Student: What surface does this nanobody cover on its target, a bacterial HicB-like antitoxin domain?

Tutor: A strand edge and a neighboring helix with exposed hydrophobic side chains. All structures and outcomes here are a model's estimates, not measurements.

Student: The target is MKKGLNKLSYTVVFAAAEEGGYTATVPALPGCISEGDTFEQAKKNIAEAIGLYLEVTKPKDRASGLADFVIAPVSVSA

The starting nanobody is QVQLQESGGGSVQAGGSLKLSCAASGRPFSLFTVGWFRQAPGQDREFVATIKRDGGTDYADSVKGRFTISRDNAKNTGYLQMNSLKPEDTAVYYCAAGVGVGSNSEDFYLYWGQGTQVTVSS

Co-folded model of the target and the binder:
């Protein structure tokens, strides 16, 4: 765990919803999900959810190997 | 670690009412968005109602006007008042708790009860 740091940082994936707004998920924290009507609201909401998640869960309930994933586009012919 | 236990299920005639309770232990219920979901035999589990930390509520269209979700944070308990029940409401009802804002998808909920059966006879 990070030592001597004032903040923790988590990668968040924001998915735009068809009705507007965003759904935010946190790959390292299974089940930590939130939404917002705008990107900035979704960002604010997921930050709050992360804080609560860390308060109510044990470290063993969280994904290990946080640095082991990549998000990238893959082109295909259709 | 949070545990949720539903109660108040049972059998009732169409048009009747039931009140489900969801008791939480381990952490204050006030930290969570609370949801109710239900699953009929052979069906996917579906959203019923949610109450957010700020008190905002939302309902599935099929229950709107008939069901009321509420919570009593001092008793660490959530409730689902079900009025004007129909045979279509027959299902196992699950209480759920989540940390985010948003409500209608199972994905938003971390903790789940074991379920309570509701049976509505015509």
């Amino acid at each position: 765990m990070k030592k001597g740091l004032n903040k923790l940082s988590y990668t968040v994936v924001f998915a735009a919803a068809e009705e507007g707004g965003y759904t935010a998920t946190v790959p390292a924290l299974p089940g930590c999900i939130s939404e917002g009507d705008t990107f900035e609201q979704a960002k604010k909401n997921i930050a709050e959810a992360i804080g609560l998640y860390l308060e109510v869960t044990k470290p063993k309930d969280r994904a290990s190997g946080l640095a082991d994933f990549v998000i990238a586009p893959v082109s295909v012919s259709a | 670690q949070v545990q949720l236990q539903e109660s108040g299920g049972g059998s009732v005639q169409a048009g009747g009412s039931l009140k489900l309770s969801c008791a939480a232990s381990g952490r204050p219920f006030s930290l969570f968005t609370v949801g109710w979901f239900r699953q009929a035999p052979g069906q996917d589990r579906e959203f019923v109602a949610t109450i957010k930390r700020d008190g905002g509520t939302d309902y599935a269209d099929s229950v709107k006007g008939r069901f009321t979700i509420s919570r009593d944070n001092a008793k660490n308990t959530g409730y689902l008042q079900m009025n004007s029940l129909k045979p279509e409401d027959t299902a196992v009802y699950y209480c759920a708790a989540g940390v985010g804002v948003g409500s209608n998808s199972e994905d938003f909920y971390l903790y789940w009860g074991q379920g309570t059966q509701v049976t509505v006879s015509s």

Numbering sequentially along each chain, what touches what?

Tutor: The binder's CDR1 meets target helix residues L52, E55 and V56. In CDR3, V99 rests on the helix, while V101 and F108 reach the target's strand at I33 to E35.

Student: The first trial mutates the binder: V to N at position 101, D to E at 107 and F to Y at 108.

Tutor: It is predicted to be tolerated, ranking about level. Y108 adds hydrogen bonds to the target's T23 and E35, and N101 bonds to S34 but leaves N45. The extra polar contacts bring no net gain, so the start remains the current lead.

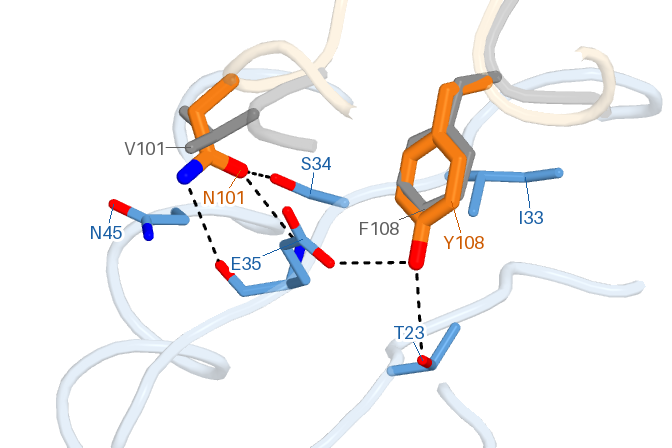
V to N at 101 and F to Y at 108 near target T23, S34 and E35, with old side chains gray, new ones orange and target residues blue. Throughout, dashed lines are the polar contacts of just the one model drawn; some don't hold up in repeat predictions, and the text doesn't count them.

Student: What about V to I at positions 99 and 101, with F to D at 108?

Tutor: That ranks worse, with no dependable pose. The binder's F108 lies across target I33, S34 and E35, which a small, charged aspartate would probably cover poorly.

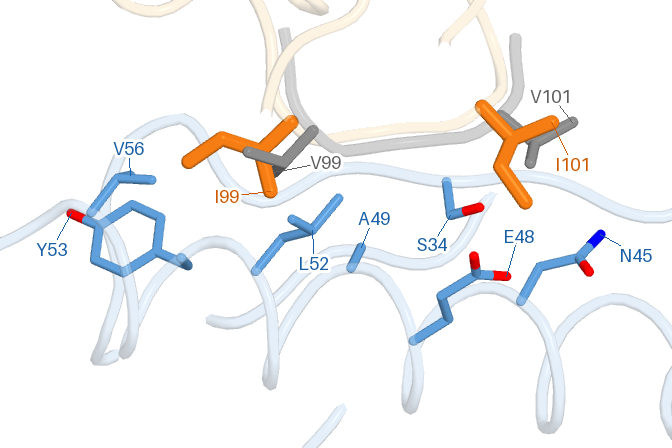
V to I at 99 and 101, near target N45, L52 and Y53.

Student: And F to V at position 32, V to L at 101 and F to N at 108?

Tutor: The calculation disfavors it and cannot place the binder reliably. Losing aromatic rings against both the target's V56 and its strand may be responsible.

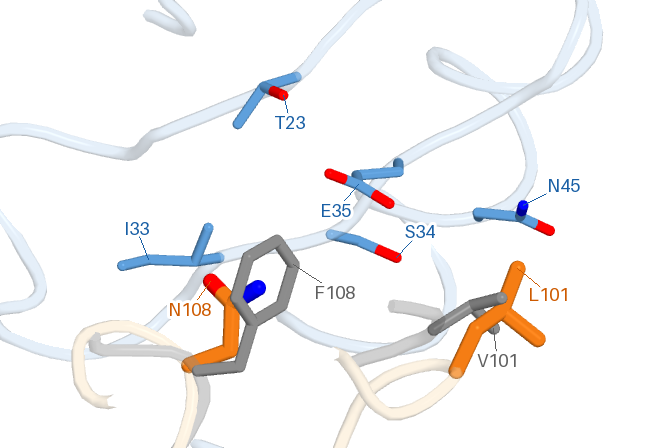
V to L at 101 and F to N at 108, laid onto the earlier pose, near target I33, S34 and E35.

Student: In CDR1, R to H at position 27 and L to D at 31?

Tutor: This ranks far better and becomes the current lead. R27 bonded to the target's E55 backbone and touched V56; H27 instead lies against L52, E55 and V56. The binder's F32 also reaches L52, and D31 keeps contact there despite an acidic neighbor in target E55. A snugger fit on the helix may outweigh the lost hydrogen bonds, including one from binder V101 to target E35.

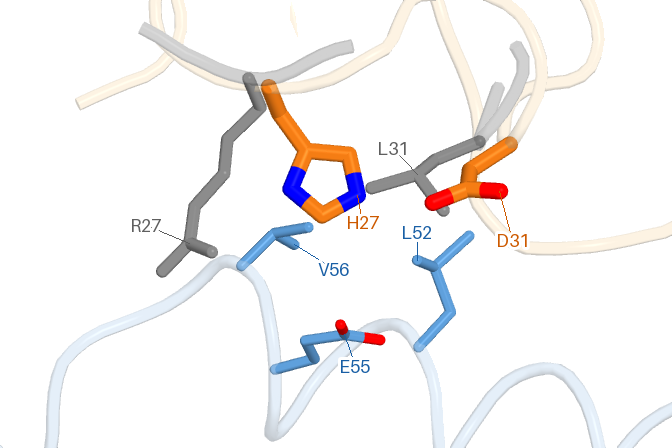
R to H at 27 and L to D at 31, near target L52, E55 and V56.

Student: Next, R to A at position 53, V to I at 99 and V to L at 101?

Tutor: It is computed to be strongly unfavorable, and the pose is uncertain. The binder's R53 only grazes the target, whereas its valines sit against A49, L52, Y53 and N45. Larger side chains may crowd those spots.

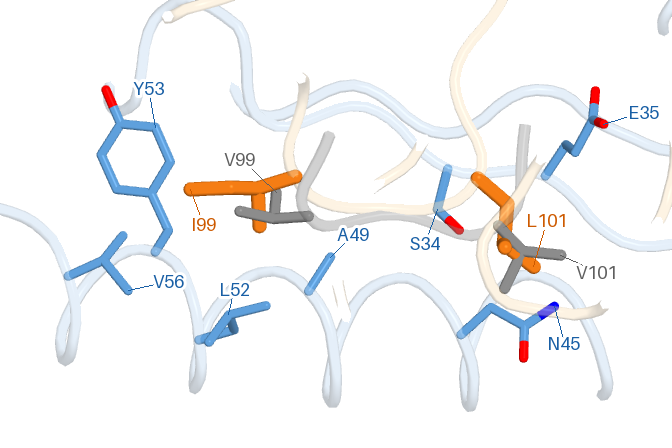
V to I at 99 and V to L at 101, near target N45, L52 and Y53.

Student: H to R at position 27, D to Y at 107 and F to I at 108?

Tutor: Binding is predicted to weaken greatly. No reliable complex emerges, perhaps because both the histidine on the target's helix and the phenylalanine on its strand are gone.

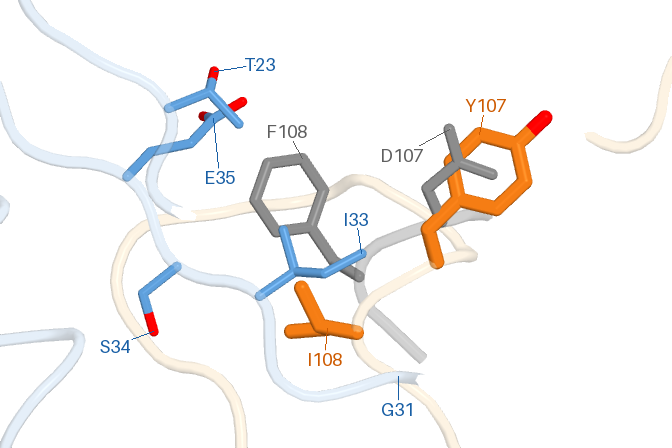
D to Y at 107 and F to I at 108, near target T23, I33 and E35.

Student: T to I at position 33, D to R at 107 and Y to F at 111?

Tutor: This is predicted to be advantageous, and all three carry forward. R107 rests on target I33, which aspartate hardly reached, probably thanks to its longer chain. F111 gives up a hydrogen bond to the target's V56 backbone but still packs against that residue. Binder position 33 makes no lasting contact either way, and no mutation can be credited alone.

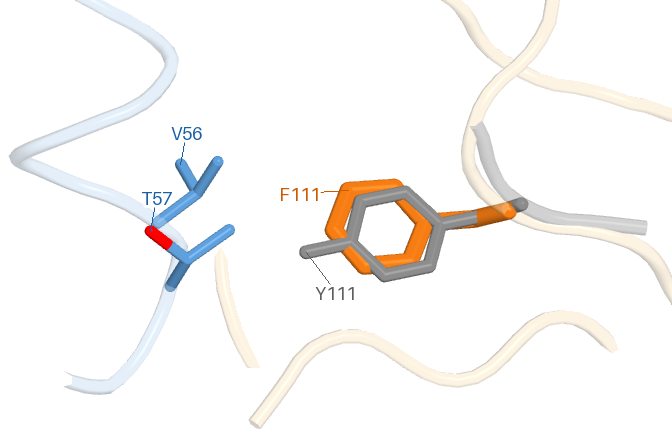
Y to F at 111, near target V56 and T57.

Student: D to N at position 31, F to L at 32 and G to Y at 102?

Tutor: It ranks far worse, without a trustworthy pose. The binder's F32 spans target L52 and V56, which leucine may not manage, and tyrosine adds bulk near target E35.

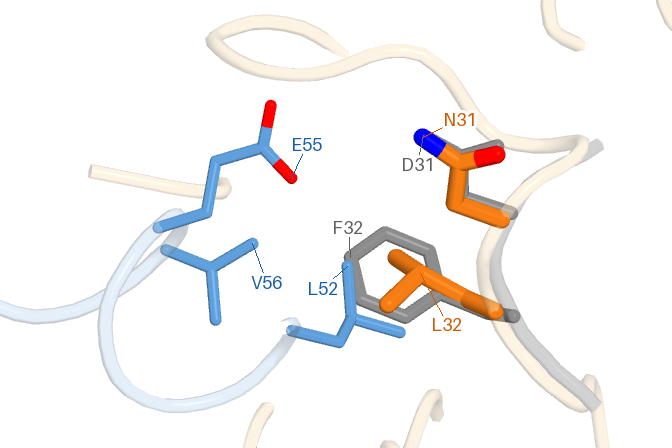
D to N at 31 and F to L at 32, near target L52, E55 and V56.

Student: V to T at position 101, G to A at 102 and S to E at 105?

Tutor: The calculation favors it, making it the current lead. Where valine bonded through its backbone to target S34, T101 bonds to the E35 backbone and still touches N45. Threonine offers valine's shape plus a hydroxyl, which plausibly suits a strand edge. Binder A102 has no steady contact, and E105 sits near the like-charged target E35, so their contacts explain no gain.

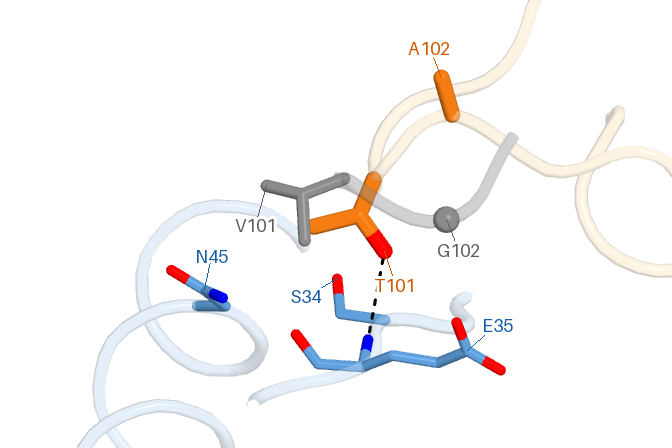
V to T at 101 and G to A at 102, near target S34, E35 and N45.

Student: D to E at position 31 and T to V at 101?

Tutor: That ranks worse. E31 keeps the same neighbors, while V101 trades the bond to target E35 for the earlier one to S34. This supports threonine's value, though the longer acid could share the blame.

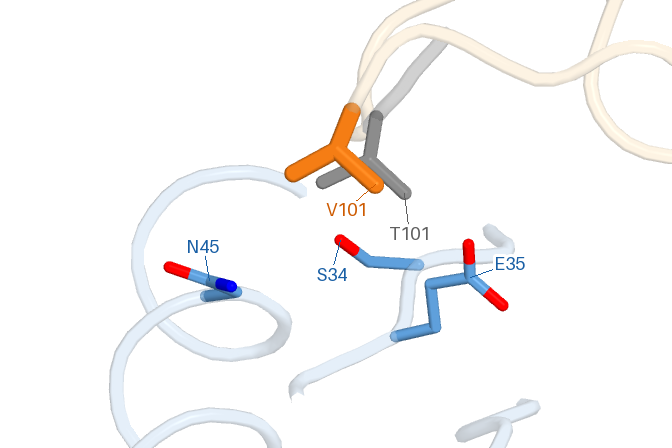
T to V at 101, near target S34, E35 and N45.

Student: V to I at position 99 and T to I at 101?

Tutor: The pair is predicted to be very damaging. I99 retains the contacts with target C32, L52 and Y53, but I101 loses the hydrogen bond and merely skims the strand and N45. The binder's H27 also leaves target L52, suggesting the added bulk disturbs the fit.

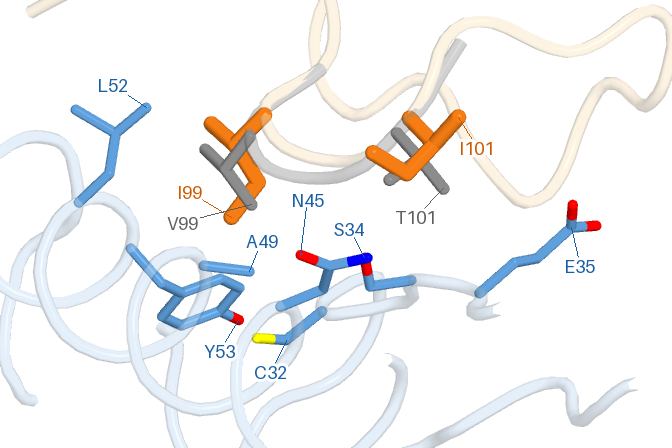
V to I at 99 and T to I at 101, near target E35, N45, L52 and Y53.

Student: D to L at position 31, G to S at 100 and F to L at 108?

Tutor: It is strongly disfavored by the calculation, with no convincing placement. The binder's G100 lies close to target I33, S34 and A49, perhaps leaving little room, and the ring at 108 is lost again.

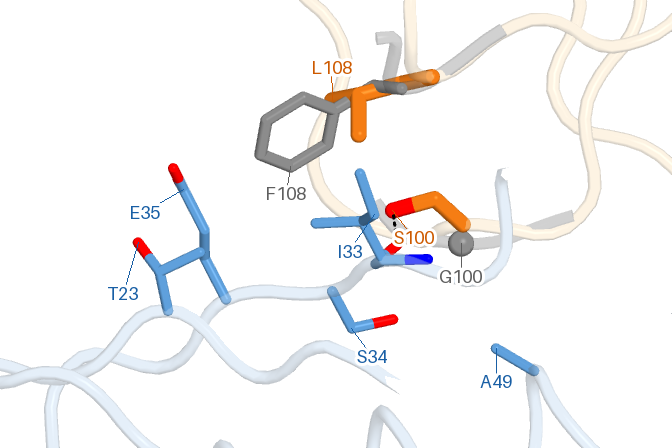
G to S at 100 and F to L at 108, near target I33, S34 and A49.

Student: E to Y at position 105, F to W at 108 and F to G at 111?

Tutor: This ranks far worse, and the pose is unresolved. Glycine removes the side chain covering target V56, while tryptophan may be oversized for the strand site.

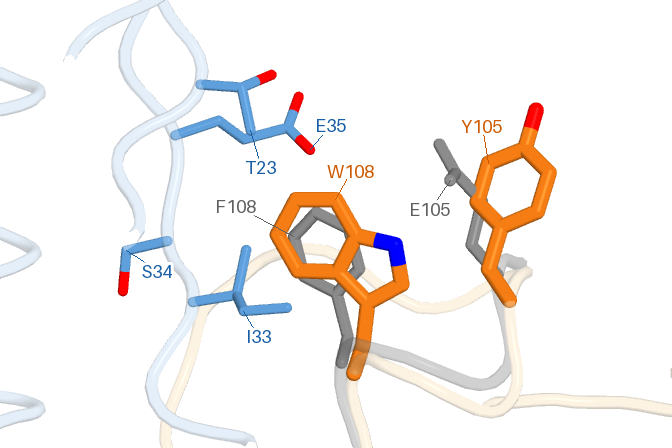
E to Y at 105 and F to W at 108, near target I33, S34 and E35.

Student: H to R at position 27, D to L at 31 and R to D at 107?

Tutor: These reversions are computed to be highly unfavorable. R27 regains its bond to the target's E55 backbone, but both it and binder F32 lose target L52. Binder V99 leaves target C32, and D107 scarcely reaches target I33. Packing appears to matter more than that bond.

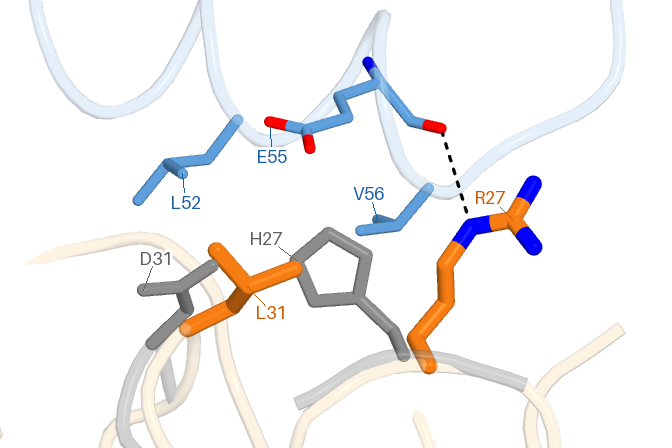
H to R at 27 and D to L at 31, near target L52, E55 and V56.

Student: R to Y at position 53, V to I at 99 and F to E at 111?

Tutor: The trial is predicted to weaken binding sharply and yields no clear pose. Glutamate replaces a ring against the target's hydrophobic V56, a likely mismatch, though the other mutations may contribute.

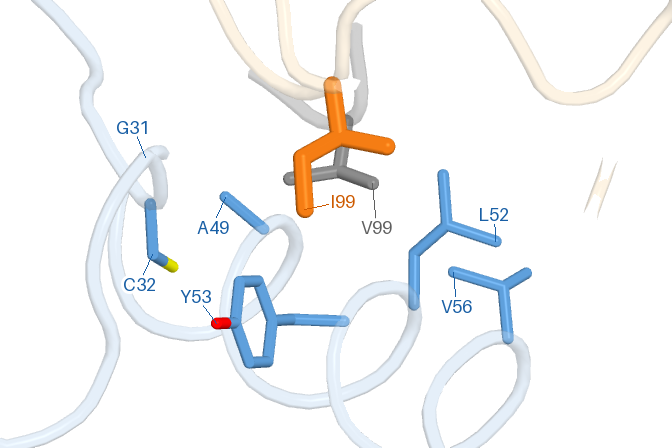
V to I at 99, near target C32, L52 and Y53.

Student: D to S at position 31, G to R at 100 and E to D at 105?

Tutor: It ranks far worse, with the binder's placement in doubt. Arginine may not fit where glycine nestles between the target's strand and A49.

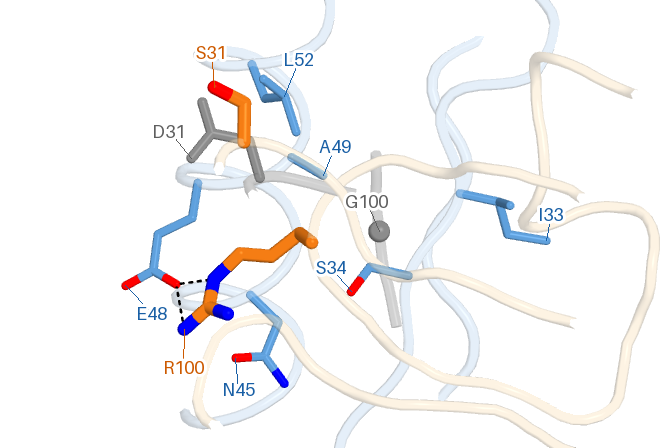
D to S at 31 and G to R at 100, near target I33, A49 and L52.

Student: G to S at position 100, T to Y at 101 and F to L at 111?

Tutor: The calculation heavily disfavors it. S100 bonds to the target's I33 backbone, and Y101 and binder R53 engage target E48. Yet the bond to target E35 disappears and L111 leaves target V56, losses the new polar contacts apparently cannot offset.

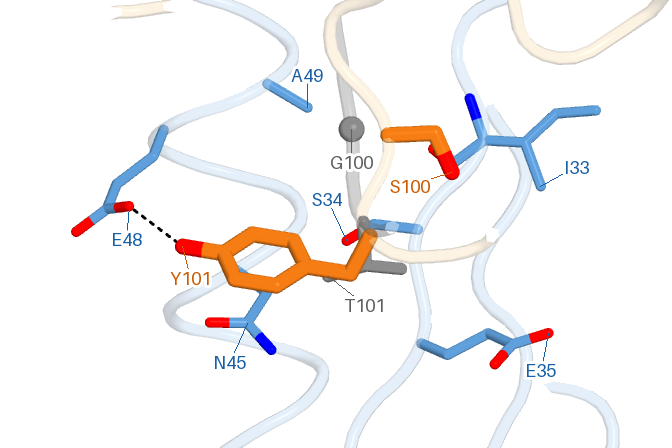
G to S at 100 and T to Y at 101, near target I33, E35 and E48.

Student: V to L at position 99 and T to P at 101?

Tutor: That is predicted to be severely damaging. L99 keeps target L52 and Y53 but loses C32. Proline, lacking both a hydroxyl and a backbone NH, gives up the bond to target E35 and the contact with N45.

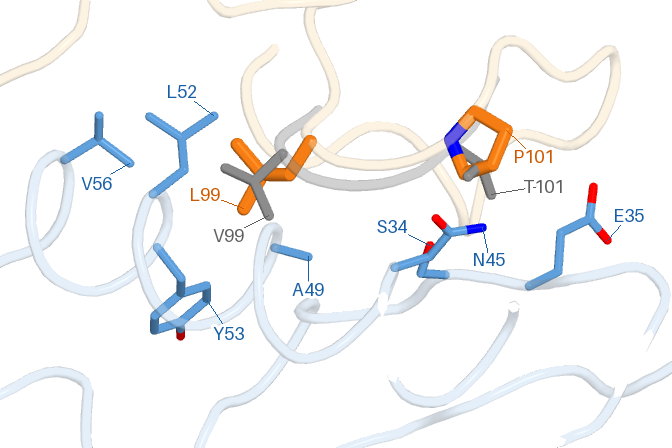
V to L at 99 and T to P at 101, near target E35, N45, L52 and Y53.

Student: Which design comes out best?

Tutor: The ninth trial's, which ranks far better than the start, with a moderately confident predicted interface: QVQLQESGGGSVQAGGSLKLSCAASGHPFSDFIVGWFRQAPGQDREFVATIKRDGGTDYADSVKGRFTISRDNAKNTGYLQMNSLKPEDTAVYYCAAGVGTASNEERFYLFWGQGTQVTVSS

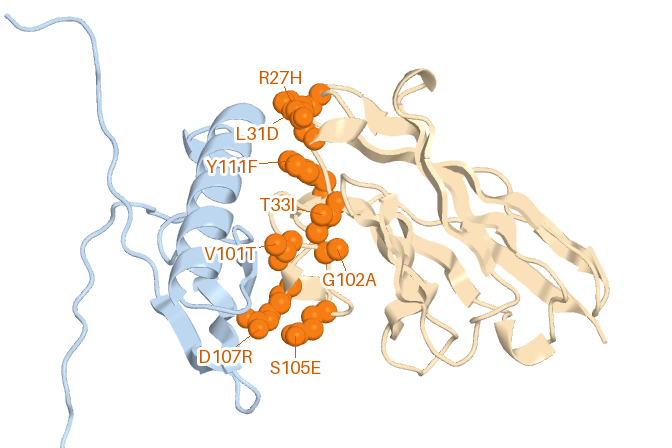
The final complex, with the target pale blue, the binder pale orange and side chains differing from the start as orange spheres.

Student: So what does this target want?

Tutor: The predictions favor rings at binder positions 27, 32 and 111 over the target's L52 and V56 patch, and a compact valine at 99 against C32, L52 and Y53. Along the target's strand, they favor a small hydrogen-bonding threonine at 101, a long arginine at 107, and phenylalanine, or possibly tyrosine, at 108. Aspartate at 31 belongs to the favored combination, though its contacts do not show why.

They disfavor bulk at 99 to 101, losing the rings, and trading packing for extra hydrogen bonds. Since mutations always come in groups, each single-position preference remains an inference.